Nanobody variants against a Synechococcales ferredoxin

Target ferredoxin: MGKEIHKHLLLCATPTKQKCFKSNEGQKTWESLKKTLKKFENDPSTKNFHILRSKADCLRICKNGPILLVWPDGIWYEKVSPEKISEIFTSHIIKGKPIEKWIFKKTPFLNSPRYS

Starting nanobody: QVQLVESGGGLVQAGGSLRLSCAVSGRLIYAYIIGWFRQAPGKEREFVATIEWDDGTTLYADSVKGRFTISRDTAKNMVFLQMNSLKIEDTALYYCAVRVKLGGYSSTSPRYYAYWGQGTQVTVSS

The site combined a nonpolar patch on the target (Phe40, Phe49, Ile94) with the largely polar loop from Asp43 to Asn48 and residues near the N-terminus (Glu4, His6). The nanobody approached mainly through CDR1 and CDR3. Numbering is sequential along each chain, without an antibody scheme, and all mutated residues are the nanobody's. Every structure and binding effect here was computed, and would need experiments to confirm it.

1. The starting sequence, the first working design, received threonine in place of Val100. This CDR3 valine had rested against target Ser45, Thr46 and Phe49, with a backbone hydrogen bond to Ser45. Computed binding went down sharply, and no reliable pose emerged. Threonine has nearly valine's shape, so a hydroxyl beside the phenylalanine ring was the likely problem.

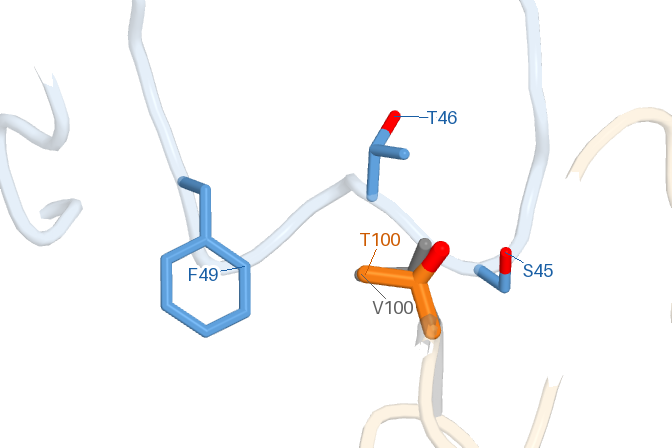
Threonine in place of Val100 near target Ser45, Thr46 and Phe49, with the old side chain gray, the new one orange and target residues blue. Only one of the repeated predictions is pictured each time, with dashes for its possible hydrogen bonds; the text counts only contacts that most of the models share.

2. Lysine in place of Leu28 came with glutamate in place of Ala114. The CDR1 leucine had touched target Pro44 and Ser45; the CDR3 alanine had met Ser45 and Lys47. The pair was predicted to be very damaging. The nanobody found no dependable position, perhaps because charges disturbed these close nonpolar contacts.

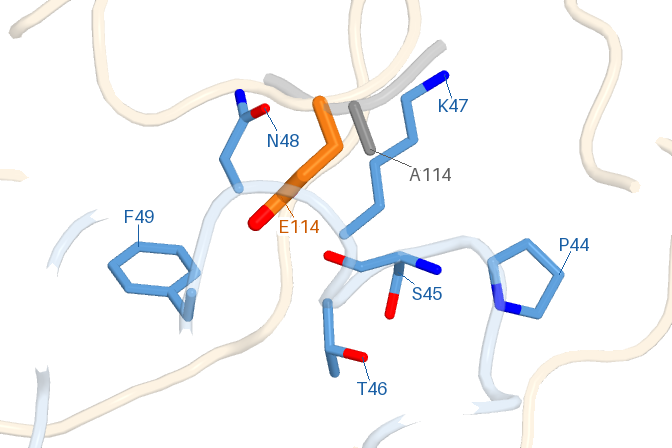
Glutamate in place of Ala114 along the target loop from Pro44 to Phe49.

3. Two CDR3 mutations put proline in place of Arg99, which had grazed target Ser45 and Phe49, and leucine in place of Tyr113, whose backbone had bonded to Asn48. The predicted effect was strongly negative. No convincing complex formed. Neither side chain had offered much direct contact, so altered loop shape was a plausible cause.

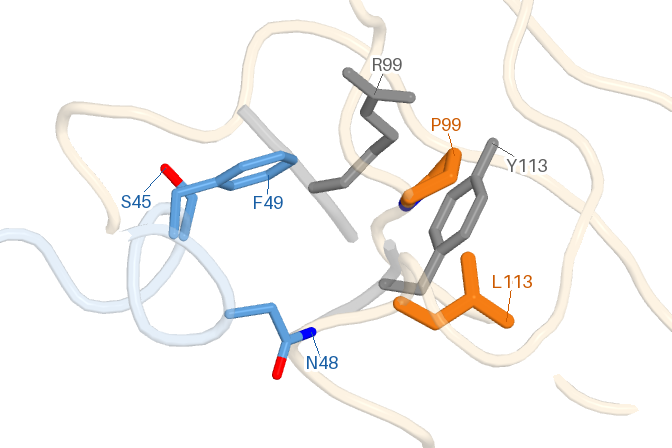
Proline in place of Arg99 and leucine in place of Tyr113, overlaid on the earlier pose near target Ser45, Asn48 and Phe49.

4. This CDR3 variant had lysine in place of Leu102 and tyrosine in place of Arg111. The leucine had contacted target His6, Phe49 and Ile94, while the arginine had formed a salt bridge with Glu4. Computed binding fell steeply, leaving the pose uncertain. Burying a charge, losing the salt bridge, or both could have been responsible.

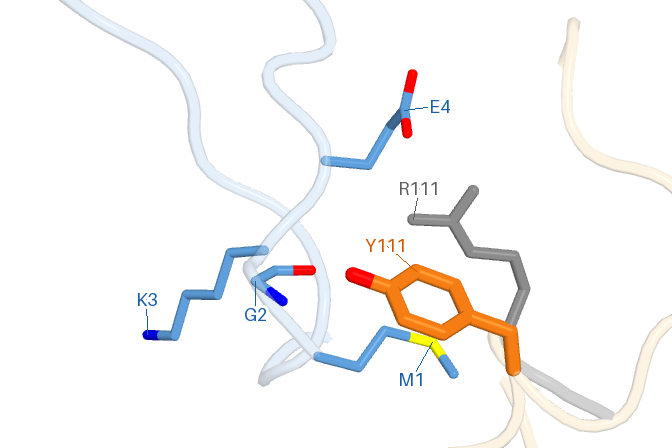
Tyrosine in place of Arg111, overlaid on the earlier pose near target Met1 to Glu4.

5. Histidine in place of Tyr30 accompanied tryptophan in place of Tyr115. In CDR1, Tyr30 had touched target Phe40, Asp43, Phe89 and Ile94 and hydrogen-bonded to the Phe40 backbone; in CDR3, Tyr115 had met Pro44 and Lys47. The variant was predicted to be harmful. His30 kept no lasting contact and Trp115 reached only Pro44, while nanobody Leu28 and Tyr32 gained hydrogen bonds to target Asp43. These probably could not make up for the lost aromatic packing.

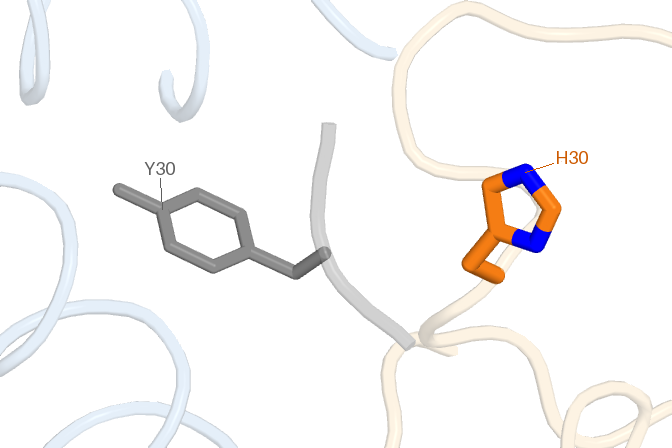
Histidine in place of Tyr30, with the old binder overlaid on the new pose and no target residue near enough to draw.

6. Glutamate in place of Tyr112 and histidine in place of Tyr115 changed CDR3 rings that had lain against target Phe49 and against Pro44 and Lys47, respectively. Together they were predicted to be highly damaging. No trustworthy pose remained; a carboxylate would plausibly suit Phe49 poorly, though the histidine may have contributed.

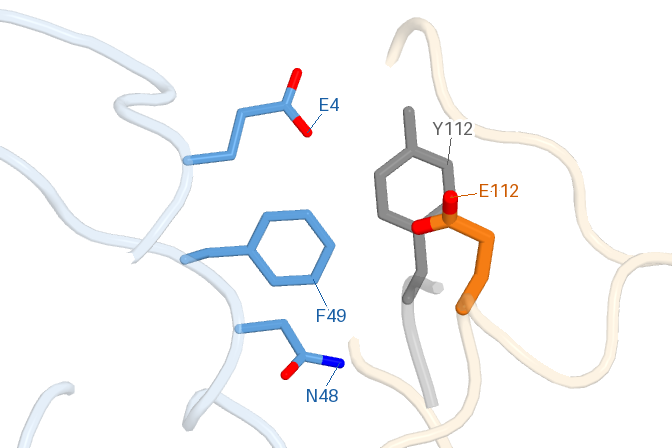
Glutamate in place of Tyr112 near target Glu4, Asn48 and Phe49.

7. Serine in place of Val100 revisited the contact with target Ser45, Thr46 and Phe49. The predicted effect was severely negative, without a settled pose. Like threonine, serine presumably supplied too little nonpolar surface.

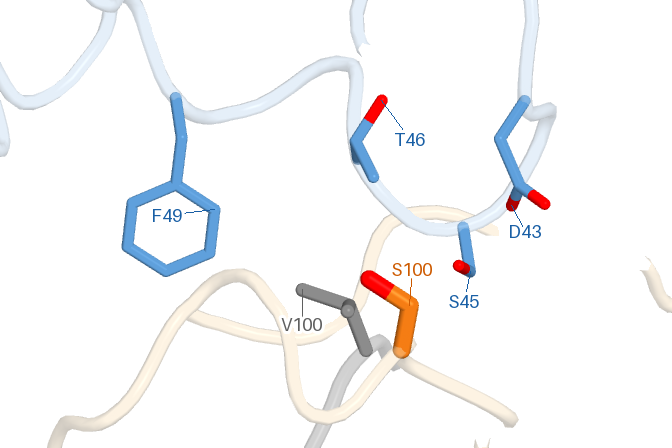
Serine in place of Val100, overlaid on the earlier pose near target Ser45, Thr46 and Phe49.

8. Methionine in place of Leu102, beside target His6, Phe49 and Ile94, was combined with aspartate in place of Ala114, beside Ser45 and Lys47. Computed binding dropped a long way, and the complex was poorly defined. Methionine's flexibility or aspartate's charge might have been responsible; variant 2 had also carried an acid at 114.

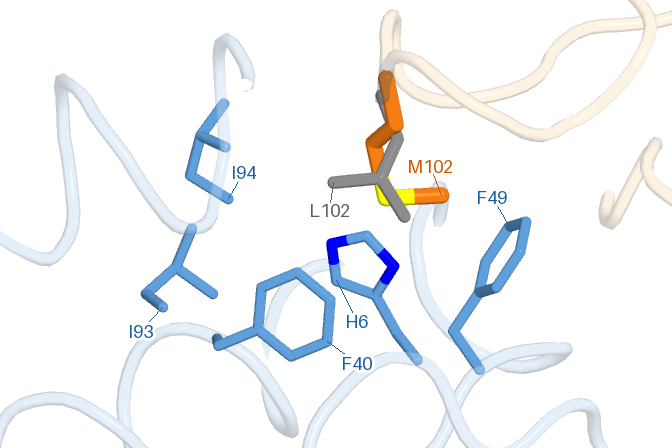
Methionine in place of Leu102, overlaid on the earlier pose near target His6, Phe40, Phe49 and Ile94.

9. Alanine in place of Val100 shortened the side chain facing target Ser45, Thr46 and Phe49. This was predicted to be very harmful and gave no credible pose. With variants 1 and 7, it suggested that the position needed both valine's bulk and its nonpolar character.

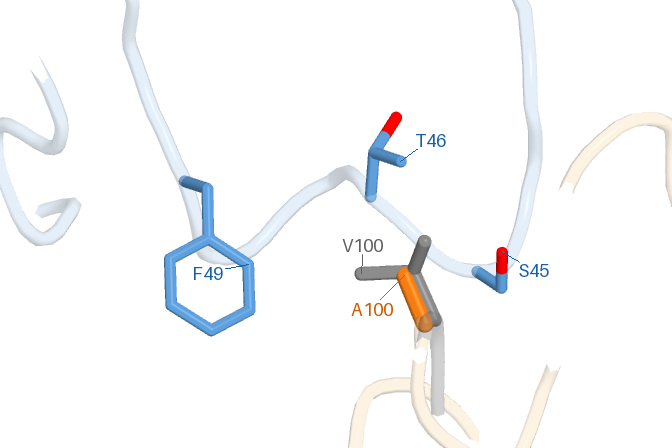
Alanine in place of Val100 near target Ser45, Thr46 and Phe49.

10. Isoleucine in place of Leu102 moved the branch point of the side chain touching target His6, Phe49 and Ile94. Computed binding went up, and this became the working design. Ile102 lay against target Phe40 and Phe49, apparently fitting the aromatic pair better. Nanobody Tyr30, Ala31 and Arg99 gained contacts with target Thr46, Lys95 and Phe49, respectively, while Val2 and Leu28 drew away from Pro44.

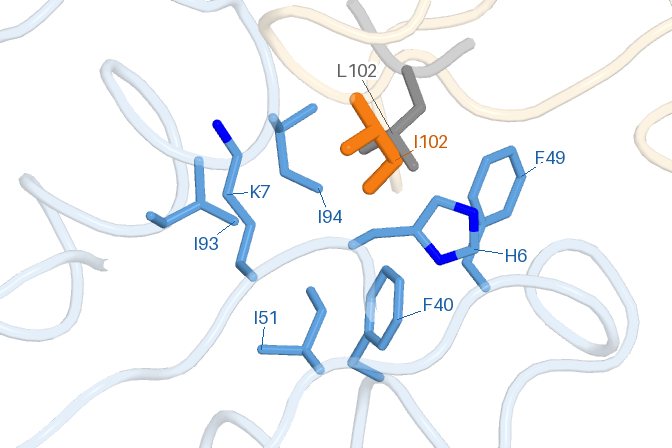
Isoleucine in place of Leu102 near target His6, Phe40, Phe49 and Ile94.

11. Glutamine in place of Gly103 was paired with tyrosine in place of Arg111. The CDR3 glycine's backbone had hydrogen-bonded to target Lys7, Ile93 and Ile94, and the arginine had bridged to Glu4. The predicted effect was heavily negative. Gln103 touched target Lys95 and Gly96 but kept only the Ile94 bond, and Tyr111 engaged Asn48. The new contacts seemingly could not offset the lost backbone bonds and salt bridge.

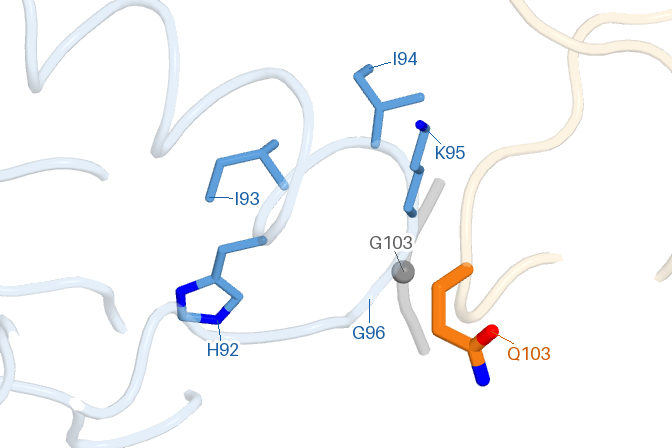
Glutamine in place of Gly103 beside target His92 to Gly96.

12. Tryptophan in place of Gly103 altered the same backbone contact with target Lys7, Ile93 and Ile94. It was predicted to be severely damaging, and no clear pose was found. As with glutamine, a side chain probably obstructed the close approach that glycine allowed.

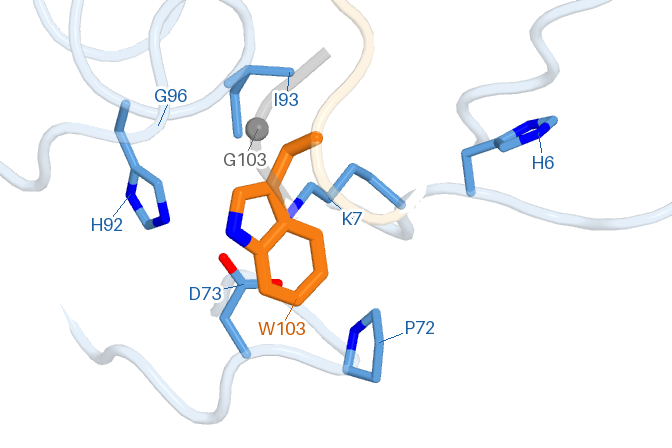
Tryptophan in place of Gly103, overlaid on the earlier pose near target Lys7, His92 and Ile93.

13. With asparagine in place of Ile102, an amide replaced the hydrocarbon touching target Phe40 and Phe49. Computed binding went far down, and the pose became unreliable. The rings likely offered too little to repay stripping water from the amide.

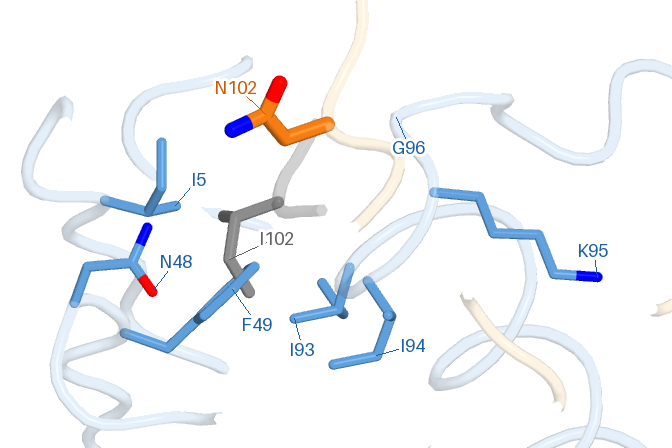
Asparagine in place of Ile102 near target Phe49, Ile93 and Ile94.

14. Threonine in place of Ile102, beside target Phe40 and Phe49, came with phenylalanine in place of Tyr105. This CDR3 tyrosine had touched target His6 and Lys7 and bonded to the His6 backbone. The combination was predicted to be very harmful, with no secure pose. Polarity at 102 was suspect given variant 13, although the lost hydroxyl at 105 could also have mattered.

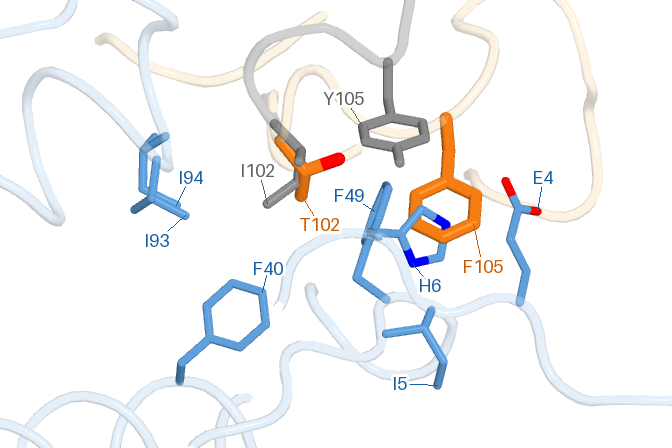
Threonine in place of Ile102 and phenylalanine in place of Tyr105, overlaid on the earlier pose near target His6, Phe40 and Phe49.

15. CDR1 received proline in place of Leu28, which by then only brushed target Ser45, and tyrosine in place of Ala31, which had touched Lys95. The predicted effect was negative. Pro28 made no persistent contact, while Tyr31 met target Ile94 and hydrogen-bonded to Lys95. The contacts did not explain the decline; proline may have strained the loop.

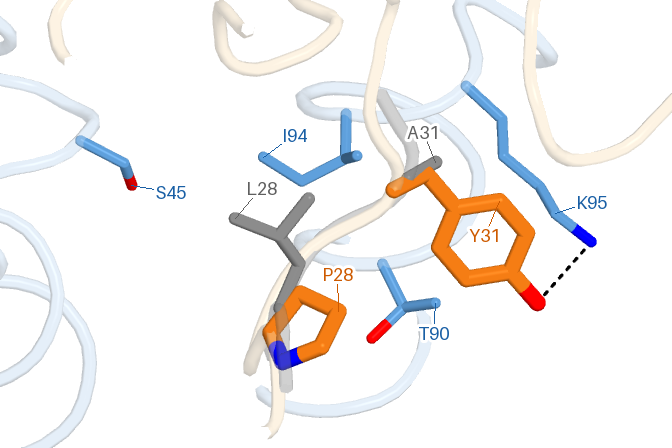
Proline in place of Leu28 and tyrosine in place of Ala31 near target Ser45, Ile94 and Lys95.

16. Tryptophan in place of Arg99 changed a side chain resting on target Phe49. Computed binding fell greatly, and the nanobody could not be placed reliably. As with proline, CDR3 may have lost a shape that arginine supported.

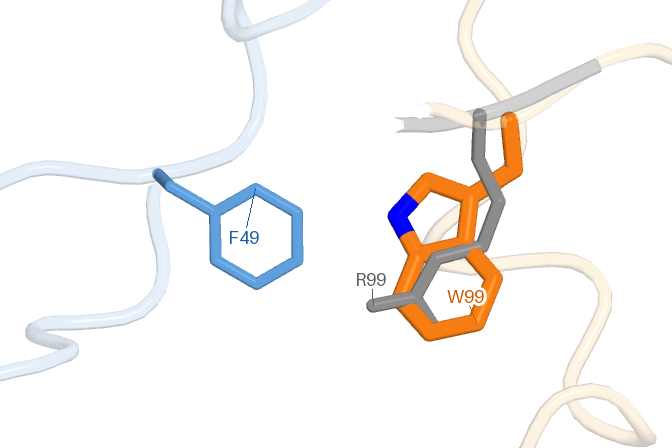
Tryptophan in place of Arg99 beside target Phe49.

17. Phenylalanine in place of Tyr105, next to target His6 and Lys7, was joined by valine in place of Thr108, a CDR3 residue without regular target contact. The pair was predicted to be advantageous and was carried into the working design. Phe105 lay against target His6 and Phe49, Val108 stayed clear, and nanobody Val100 shifted from Phe49 toward Ser45. Aromatic packing or a steadier loop may have helped, but neither mutation was tested alone.

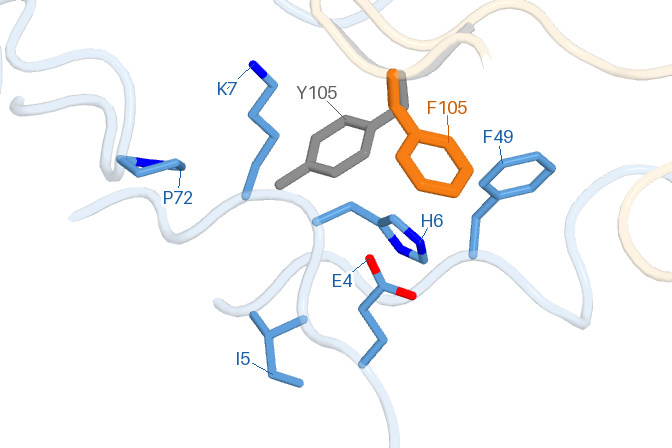
Phenylalanine in place of Tyr105 near target His6, Lys7 and Phe49.

18. Leucine in place of Asp54 changed a CDR2 residue that had only skimmed target Lys95. The mutation was predicted to be highly harmful, leaving no well-defined complex. So faint a contact hardly explained this; lost charge attraction or a disturbed CDR2 turn was possible.

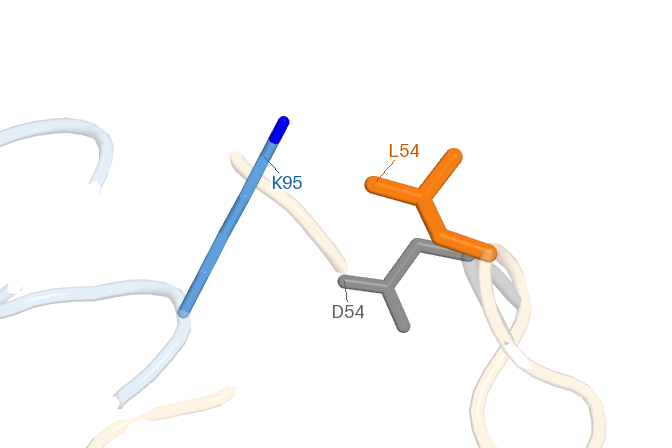
Leucine in place of Asp54, overlaid on the earlier pose near target Lys95.

Variant 17 was best overall, carrying Ile102, Phe105 and Val108. Its computed binding was far above the starting design's, with moderate confidence in the modelled interface.

Final nanobody: QVQLVESGGGLVQAGGSLRLSCAVSGRLIYAYIIGWFRQAPGKEREFVATIEWDDGTTLYADSVKGRFTISRDTAKNMVFLQMNSLKIEDTALYYCAVRVKIGGFSSVSPRYYAYWGQGTQVTVSS

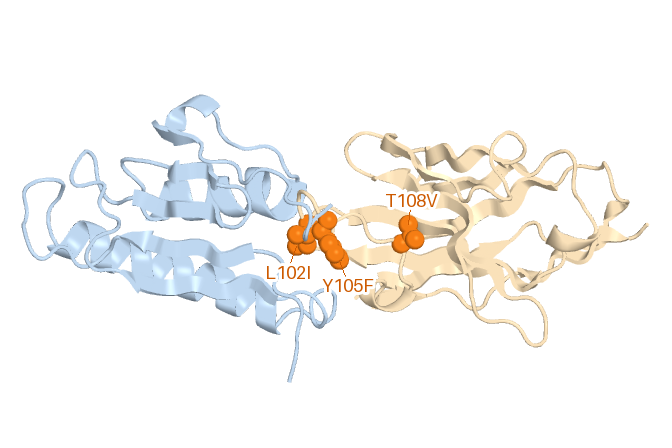
The final complex, with the target pale blue, the nanobody pale orange and side chains differing from the start as orange spheres.

The predictions favored branched nonpolar residues at the center: isoleucine at nanobody position 102 against target Phe40 and Phe49, and valine at 100 against Ser45 and Thr46. They also favored glycine at 103, whose backbone bonded to target Lys7, Ile93 and Ile94. Aromatic rings surrounded these positions, with nanobody Tyr30 on target Phe40 and Ile94, Phe105 on His6 and Phe49, and Tyr112 on Asn48 and Phe49, though the evidence for each came from paired mutations.

The predictions disfavored polar residues at 100 or 102, shrinking 100, adding bulk at 103, and the replacements tried for Arg99 and Asp54. Acids at 112 or 114 and tyrosine at 111 appeared only in pairs predicted to be damaging, making them weaker warnings.